A helical protein surface that mixes greasy side chains with acidic ones poses an awkward chemical problem. A binder has to cover the hydrocarbon closely, yet any carboxylate it removes from water needs a new hydrogen-bonding partner. The site considered here, on a bacterial YlbF family regulator, is such a surface, and the binder is a nanobody of 126 residues.

Target sequence: MKLLKLKTKDPEQASTLLQEAISNELKLIQTGIDQLQAEIRTFEQKYRQSSKEFFRKYQQGKAGDQSDFIDWAGLYQLLLDLRQESLQLKEIEICN

Starting nanobody: QVQLVESGGGLVQAGGSLRLSCAVSGREFRLPLWGWFRQAPGKEREFVATITKSRGFPLYADSVKGRFTISRDTAKNMVFLQMNSLKIEDTALYYCAVLDLLGLGRSVGRPGYTYWGQGTQVTVSS

Folding the sequences together gives this model.
Amino acid sequence: MKLLKLKTKDPEQASTLLQEAISNELKLIQTGIDQLQAEIRTFEQKYRQSSKEFFRKYQQGKAGDQSDFIDWAGLYQLLLDLRQESLQLKEIEICN
Amino acid sequence: QVQLVESGGGLVQAGGSLRLSCAVSGREFRLPLWGWFRQAPGKEREFVATITKSRGFPLYADSVKGRFTISRDTAKNMVFLQMNSLKIEDTALYYCAVLDLLGLGRSVGRPGYTYWGQGTQVTVSS
């Protein structure tokens, strides 16, 4: 675990504000993840294929560019991005 | 409000290159997905490329793979499209677009992006 140094005139107030900001961001990200998962599930059911396998084929050009596949691939790439960001925020420990 | 301003378009010979830029300004919200689209005369707007803000995951339309590269500068809120080996078929008005995180559910895919630029013209001559 590595430390991040921050300068502030009021460390206790800054710690509280940062914890609230991280908590609020995590809630927003989780709402986005839940919505993406629901939409992605409809594509997985329609095409009877996992998003992971579909996305691999799409990136290799083996799936084509029909409208559903563009939407599915876009949703999946964003889901992966939000999950990584959520994990990174959850790892932050504010020590005071 | 969010504004997108494209630049870098112009007239270029087939086989040539152009680099498009898009500056995102104004009060930003969570804009996790950025993209380039294009519209040729008489055709519907089509997907060119997207990139995620955080991890930089690019996706490309089959017609541009290997020739176009999307990139971004998150510190400057800019997205770029490097276009190489240009073809006459690439002639179009190129739009920058961004998706607002709060618009999820209806905003992924076309035309679901939240904010759009006015476009920059790319014309490829023989």

All the structures are predicted, and each effect described comes from a computed assessment of the modelled interface, not from an experiment. Residues are numbered sequentially along each chain, without an antibody numbering scheme.

In the starting model, the nanobody's CDR1 loop lies against target Glu25, Leu28 and Leu78, CDR2 meets the helix bearing target Gln77 and Asp81, and CDR3 rests leucines on target Leu28, Leu36 and Leu82. Each mutant is made from the running best, initially this design, and compared with it.

## Mutant 1: Leu33→Glu and Leu104→Phe

Leu33 in CDR1 has no steady target contact, while Leu104 in CDR3 lies against target Gly32 and Leu36. Together, the mutations are expected to reduce affinity, and neither is kept. The mutant cannot be placed on the target with confidence. A new charge near a nonpolar surface or an oversized ring could be responsible, but the pair does not separate these possibilities.

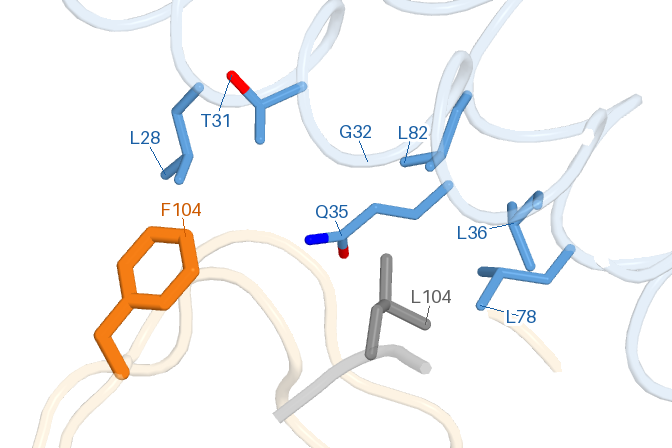
Leu104→Phe near target Gly32 and Leu36, overlaid on the earlier pose, with the old side chain gray, the new one orange and target residues blue. The close-ups each come from a single predicted structure, whose polar contacts are dashed; the description keeps to bonds found in a majority of the models.

## Mutant 2: Leu33→Ile and Gly56→Pro

Leu33 now changes along with Gly56, a CDR2 residue that only grazes target Asp81. Predicted affinity is lower, so the starting design stays. Again there is no reliable pose to inspect. Isoleucine moves a branch next to the backbone and proline restricts the backbone itself, so either might distort its loop.

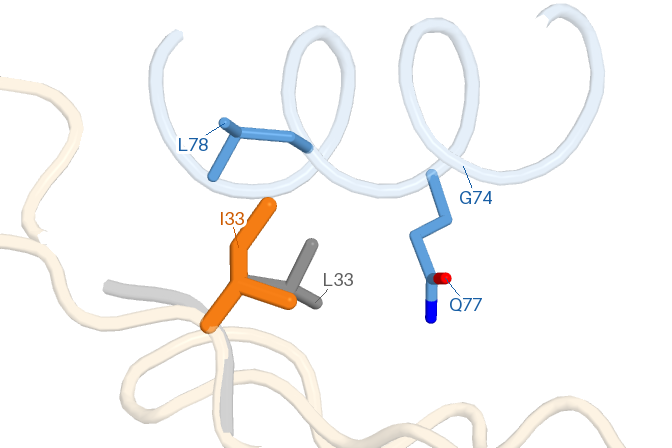
Leu33→Ile near target Gly74, Gln77 and Leu78, overlaid on the earlier pose.

## Mutant 3: Ser54→Ile

Ser54 in CDR2 hydrogen-bonds to target Asp81 through its backbone. Isoleucine here is expected to enhance affinity, and the mutant becomes the running best. The backbone bond survives, while the new side chain lies across target Asp81, Gln84 and Glu85. Neighboring Lys53 of the nanobody gains a backbone hydrogen bond to target Asp81 and a salt bridge to target Glu85. Polar residues have hydrocarbon stems, and isoleucine probably covers these while steadying the loop.

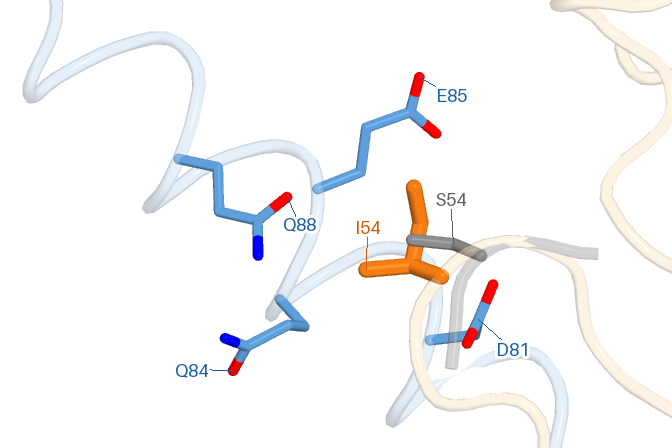
Ser54→Ile with target Asp81, Gln84, Glu85 and Gln88.

## Mutant 4: Phe57→Leu

In the running best, Phe57 of CDR2 makes only glancing contact with target Gln77. Leucine leaves predicted affinity essentially unchanged and is not adopted. It packs against target Gln77 and forms a backbone hydrogen bond to it. Elsewhere, nanobody Lys65 bonds to the backbone of target Tyr58, but nanobody Leu101 leaves target Ile29. The gains and losses may cancel, and the aromatic ring appears dispensable.

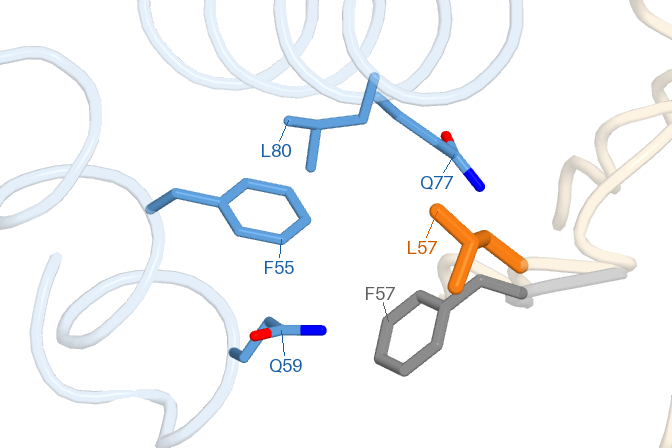
Phe57→Leu with target Phe55, Gln77 and Leu80.

## Mutant 5: Arg55→Gly

Arg55 in CDR2 rests against target Leu80, Asp81 and Gln84, with a backbone hydrogen bond to Asp81. With glycine, predicted affinity is much lower, and the mutation is discarded. Position 55 loses steady contact, the nanobody shifts, and its Lys53 gives up the bonds to target Asp81 and Glu85. New hydrophobic contacts from CDR1 and CDR3 do not compensate. Glycine may leave the loop too flexible to hold its backbone against the carboxylate.

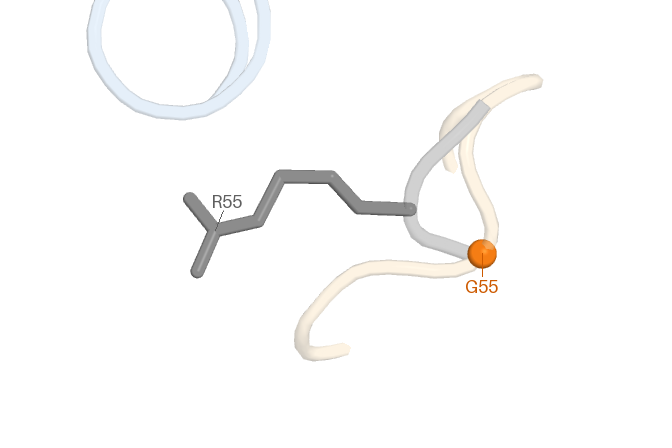
Arg55→Gly, with the earlier nanobody overlaid on the mutant's pose.

## Mutant 6: Leu33→Thr

This time Leu33, which brushes target Gln77 and Leu78 in the running best, changes alone. The mutation is expected to reduce affinity sharply, so leucine stays. No trustworthy pose emerges, as with both earlier mutants at this position. Such slight contacts cannot explain the loss, and leucine may instead support the shape of the nanobody's binding loops.

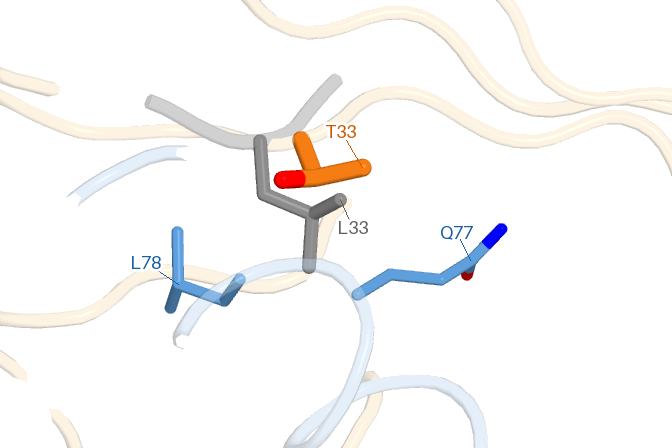
Leu33→Thr with target Gln77 and Leu78.

## Mutant 7: Leu59→Pro and Gly105→Leu

Leu59 in CDR2 touches target Phe55, Tyr58, Ala73 and Gln77, and Gly105 in CDR3 skims target Gln35 and Glu39. The pair makes little difference to predicted affinity, and the running best stands. In a shifted pose, proline retains target Phe55 and Gln77, while the new leucine meets target Thr31 and Gln35. Nanobody Phe37 also replaces Phe47 against target Ile70. The interface seems to trade one set of contacts for a comparable one.

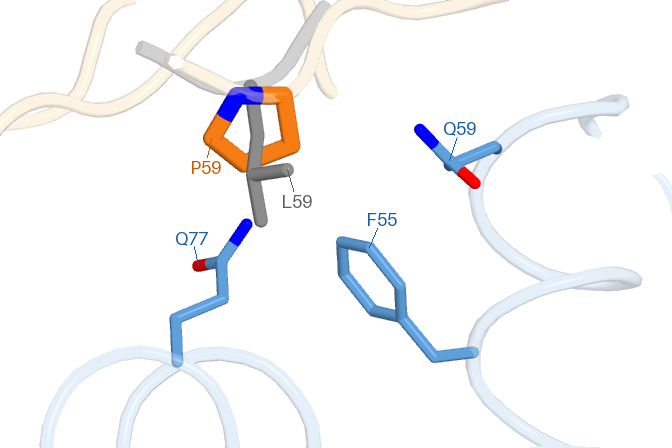
Leu59→Pro near target Phe55 and Gln77, with the earlier nanobody overlaid on the mutant's pose.

## Mutant 8: Thr52→Ser

Thr52 in CDR2 hydrogen-bonds to target Asp81 and packs against both that residue and target Gln77. Removing its methyl group lowers predicted affinity, and threonine is retained. Serine keeps the hydrogen bond but loses the packing. Contacts also rearrange nearby, with nanobody Arg30 replacing Lys53 as the salt-bridge partner of target Glu85. The methyl group probably fills a small space and helps orient the hydroxyl.

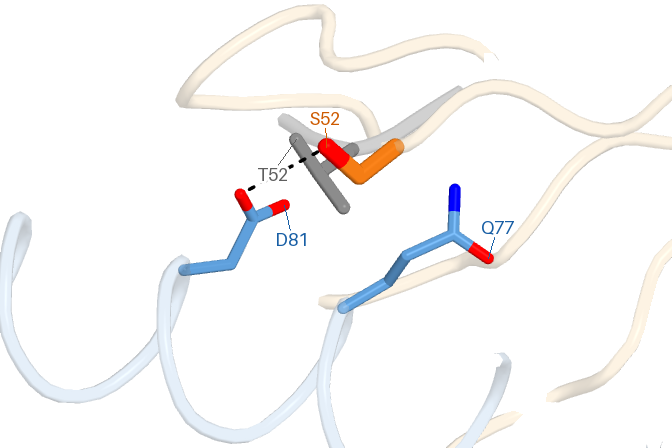
Thr52→Ser with target Gln77 and Asp81.

## Mutant 9: Pro32→Ile

Pro32 in CDR1 sits on target Leu78 and Leu82. Predicted affinity is higher with isoleucine, which joins Ile54 in the running best. It touches the same leucines, and nanobody Pro58 gains a backbone hydrogen bond to target Gln77, although some packing from CDR2 and CDR3 is lost. Since its partners are unchanged, the benefit may lie in how isoleucine's particular shape seats the nanobody.

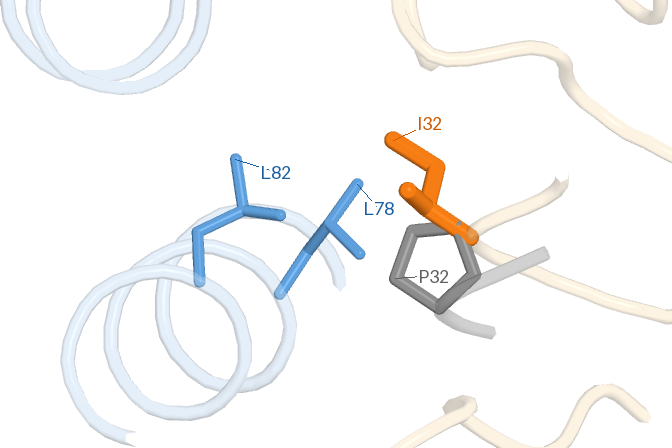
Pro32→Ile with target Leu78 and Leu82.

## Mutant 10: Ile32→Leu

The newly installed Ile32, lying on target Leu78 and Leu82, is exchanged for its isomer. Predicted affinity falls steeply, and Ile32 remains. Leucine reaches the same partners and nanobody Arg55 regains target Leu80, but the bond from nanobody Pro58 to target Gln77 disappears. These changes hardly account for so large an effect. Hydrophobicity alone is evidently insufficient, and bulk close to the backbone, which proline and isoleucine share, may be what fits.

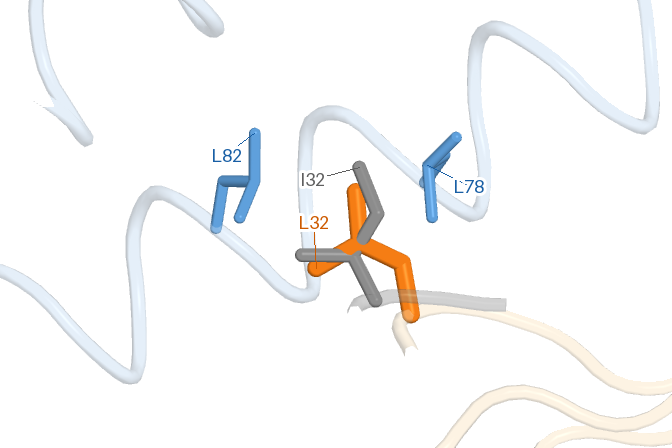
Ile32→Leu with target Leu78 and Leu82.

## Mutant 11: Thr52→Phe

Thr52, still packed against and hydrogen-bonded to target Asp81, gives way to an aromatic residue. This is expected to reduce affinity greatly, and the running best is unchanged. The ring reaches target Gly74, Gln77 and Leu78, but the bond to Asp81 is gone, as is that between nanobody Pro58 and target Gln77. Added nonpolar contact apparently cannot repay the cost of depriving a carboxylate of its partner and crowding a small space.

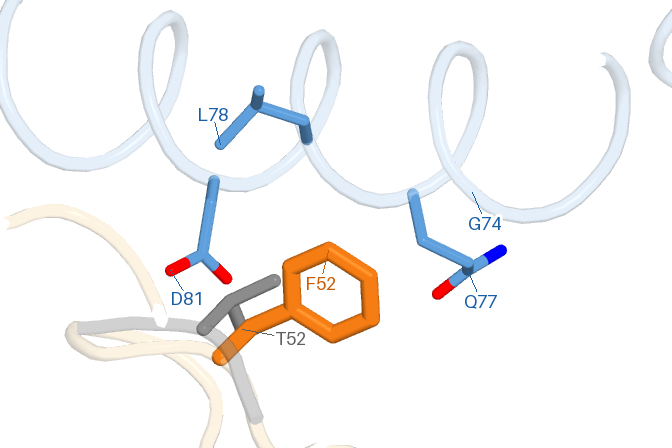
Thr52→Phe with target Gly74, Gln77, Leu78 and Asp81.

## Mutant 12: Leu101→Phe

Leu101 in CDR3 occupies a hydrophobic patch formed by target Leu28, Ile29 and Leu82. Phenylalanine gives lower predicted affinity and is set aside. It keeps those partners and adds target Gly32. However, nanobody Ile32 loses target Leu82 and nanobody Pro58 loses its bond to target Gln77, despite some gains elsewhere. The ring probably displaces a neighbor that shares the patch.

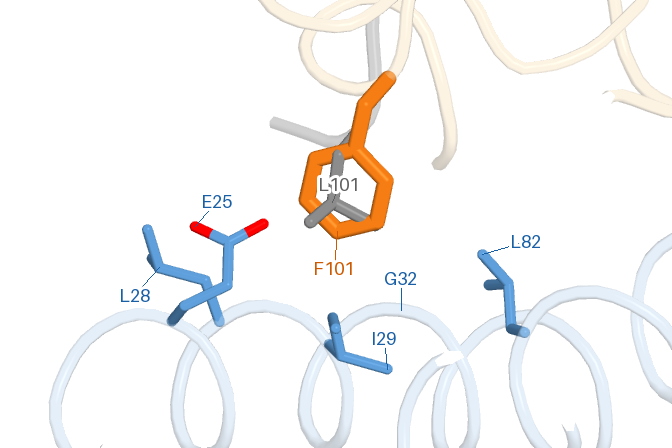
Leu101→Phe with target Leu28, Ile29, Gly32 and Leu82.

## Mutant 13: Gly105→Glu

Gly105 now makes a backbone hydrogen bond to target Gln35. Predicted affinity is about the same with glutamate, so glycine stays. The hydrogen bond is exchanged for contact with target Thr31, and the rest of the interface holds. Together with the earlier leucine mutant, this suggests a tolerant position at the edge of the site.

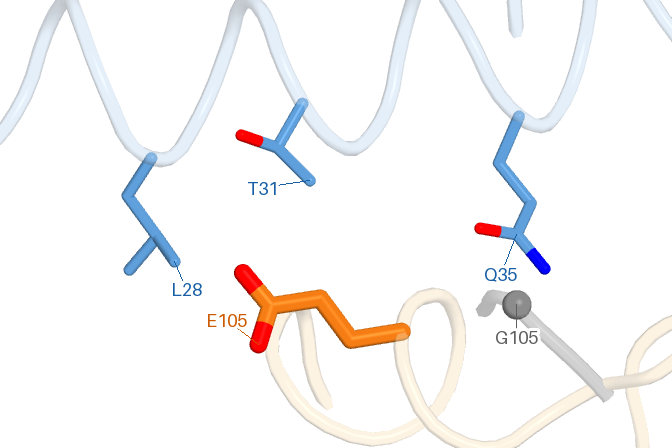
Gly105→Glu with target Leu28, Thr31 and Gln35.

## Mutant 14: Gly109→Ile

Gly109 in CDR3 has no lasting contact with the target. The mutation is expected to enhance affinity and is carried into the running best. Isoleucine packs against target Ile70 and Asp71. Other nanobody residues also gain contacts: Leu59 with target Gly74, Leu102 with target Leu28, and Arg106 with target Glu39. The side chain likely covers unused surface while making the long loop less mobile.

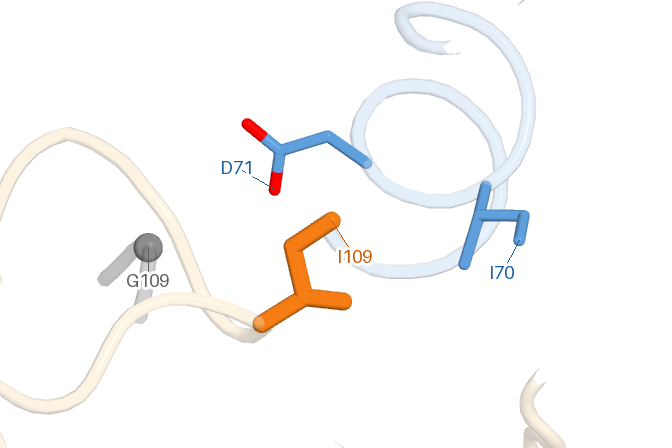
Gly109→Ile near target Ile70 and Asp71, with the earlier nanobody overlaid on the mutant's pose.

## Mutant 15: Arg55→Asn

At this stage Arg55 touches target Gln84 and retains its backbone bond to target Asp81. Asparagine has no appreciable effect on predicted affinity, and the running best keeps arginine. The backbone bond persists and the amide side chain also bonds to Asp81, while the Gln84 contact lapses and nanobody Leu102 leaves target Leu28. Comparison with glycine suggests that this position needs to preserve the loop's hold on Asp81, which requires neither length nor positive charge.

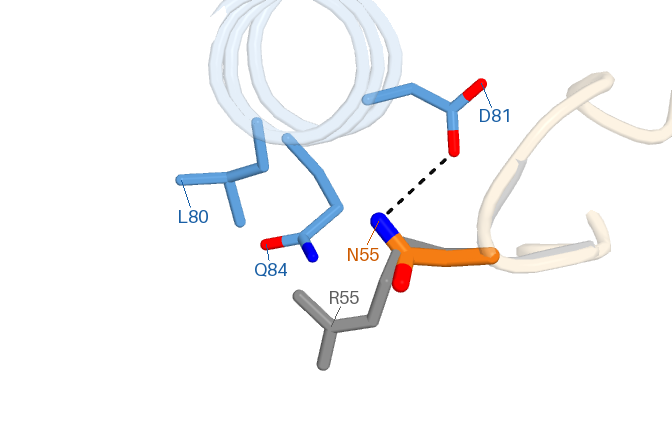
Arg55→Asn with target Leu80, Asp81 and Gln84.

## Mutant 16: Ser107→Arg

Ser107 in CDR3 hydrogen-bonds to target Asp71. Arginine is expected to reduce affinity and is not kept. It finds no steady partner, and although nanobody Arg110 forms a salt bridge with target Asp71, nanobody Arg106 loses its own with target Glu39. A short, well-placed hydroxyl seems to serve this carboxylate better than a long, mobile cation.

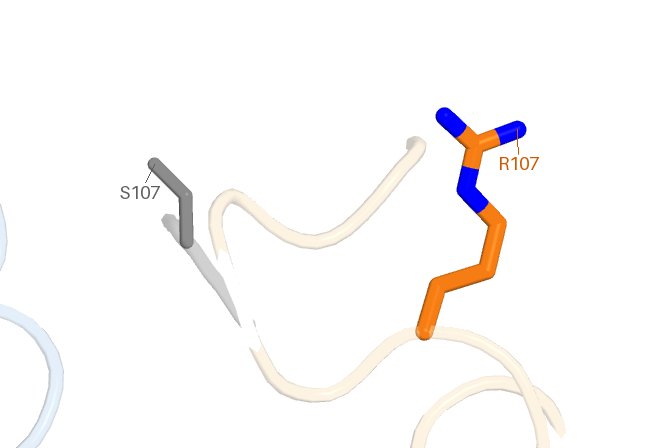
Ser107→Arg, with the earlier nanobody overlaid on the mutant's pose.

## Mutant 17: Phe29→Ser and Arg55→Asn

Phe29 in CDR1, which has no steady target contact, changes together with Arg55, the neighbor of target Asp81 and Gln84. Predicted affinity is higher, and both mutations enter the running best. Asn55 again bonds to target Asp81 through backbone and side chain, while Ser29 stays clear of the target. Nanobody Leu33 settles on target Leu78, and Leu102 leaves target Leu28. Because Arg55→Asn alone was neutral in the same background, the gain points to Phe29→Ser, by itself or in combination. Its effect is presumably indirect, perhaps through the shape of CDR1.

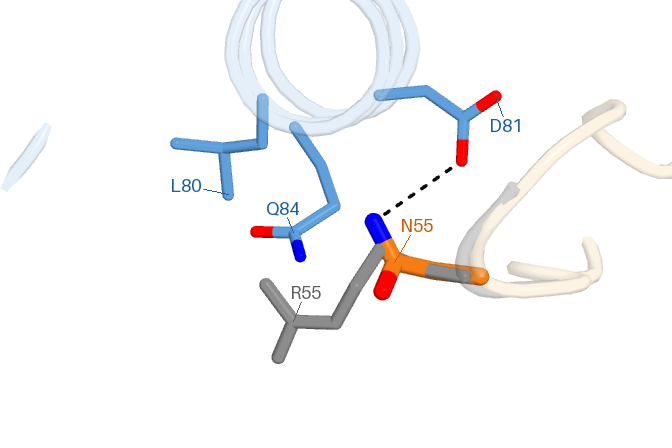
Arg55→Asn in the double mutant, with target Leu80, Asp81 and Gln84.

## The resulting design

The best design overall carries Phe29→Ser, Pro32→Ile, Ser54→Ile, Arg55→Asn and Gly109→Ile. Its interface is modelled with confidence, and its predicted affinity is much higher than that of the starting nanobody.

Final sequence: QVQLVESGGGLVQAGGSLRLSCAVSGRESRLILWGWFRQAPGKEREFVATITKINGFPLYADSVKGRFTISRDTAKNMVFLQMNSLKIEDTALYYCAVLDLLGLGRSVIRPGYTYWGQGTQVTVSS

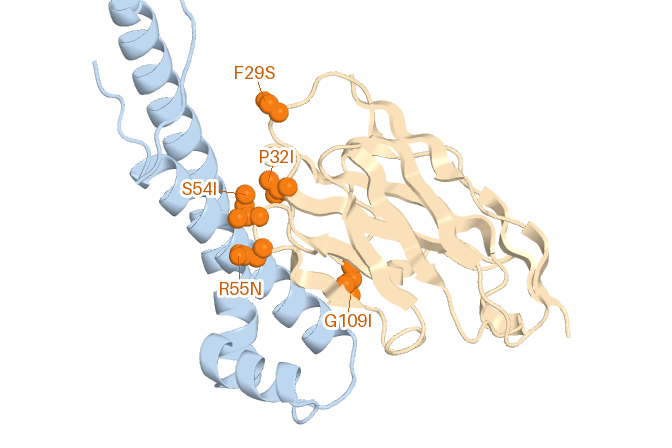
The final complex, with the target pale blue, the nanobody pale orange and the side chains that differ from the start as orange spheres.

The predictions favor a binder that surrounds target Asp81 with hydrogen bonds. In the nanobody, these come from Thr52, the backbone of residues 53 to 55, and the Asn55 side chain, although arginine serves comparably there alongside Phe29. Ile54 covers the adjacent polar stems. A second acidic anchor, target Asp71, is met by Ser107 and the CDR3 backbone, with Ile109 lying on target Ile70. Salt bridges from Arg30, Lys53 and Arg106 to target Glu25, Glu85 and Glu39, respectively, complete the polar contacts.

On the hydrophobic surface around target Leu28, Ile29, Leu78 and Leu82, the models prefer aliphatic side chains of specific shape: isoleucine at nanobody position 32 and leucine at 33 and 101. Positions 57 and 105 appear more forgiving. The predictions argue against rings at 52 and 101, serine at 52, leucine at 32, threonine at 33, glycine at 55 and arginine at 107. Extra bulk is favored where it covers open surface and leaves the hydrogen bonds to the target's aspartates intact.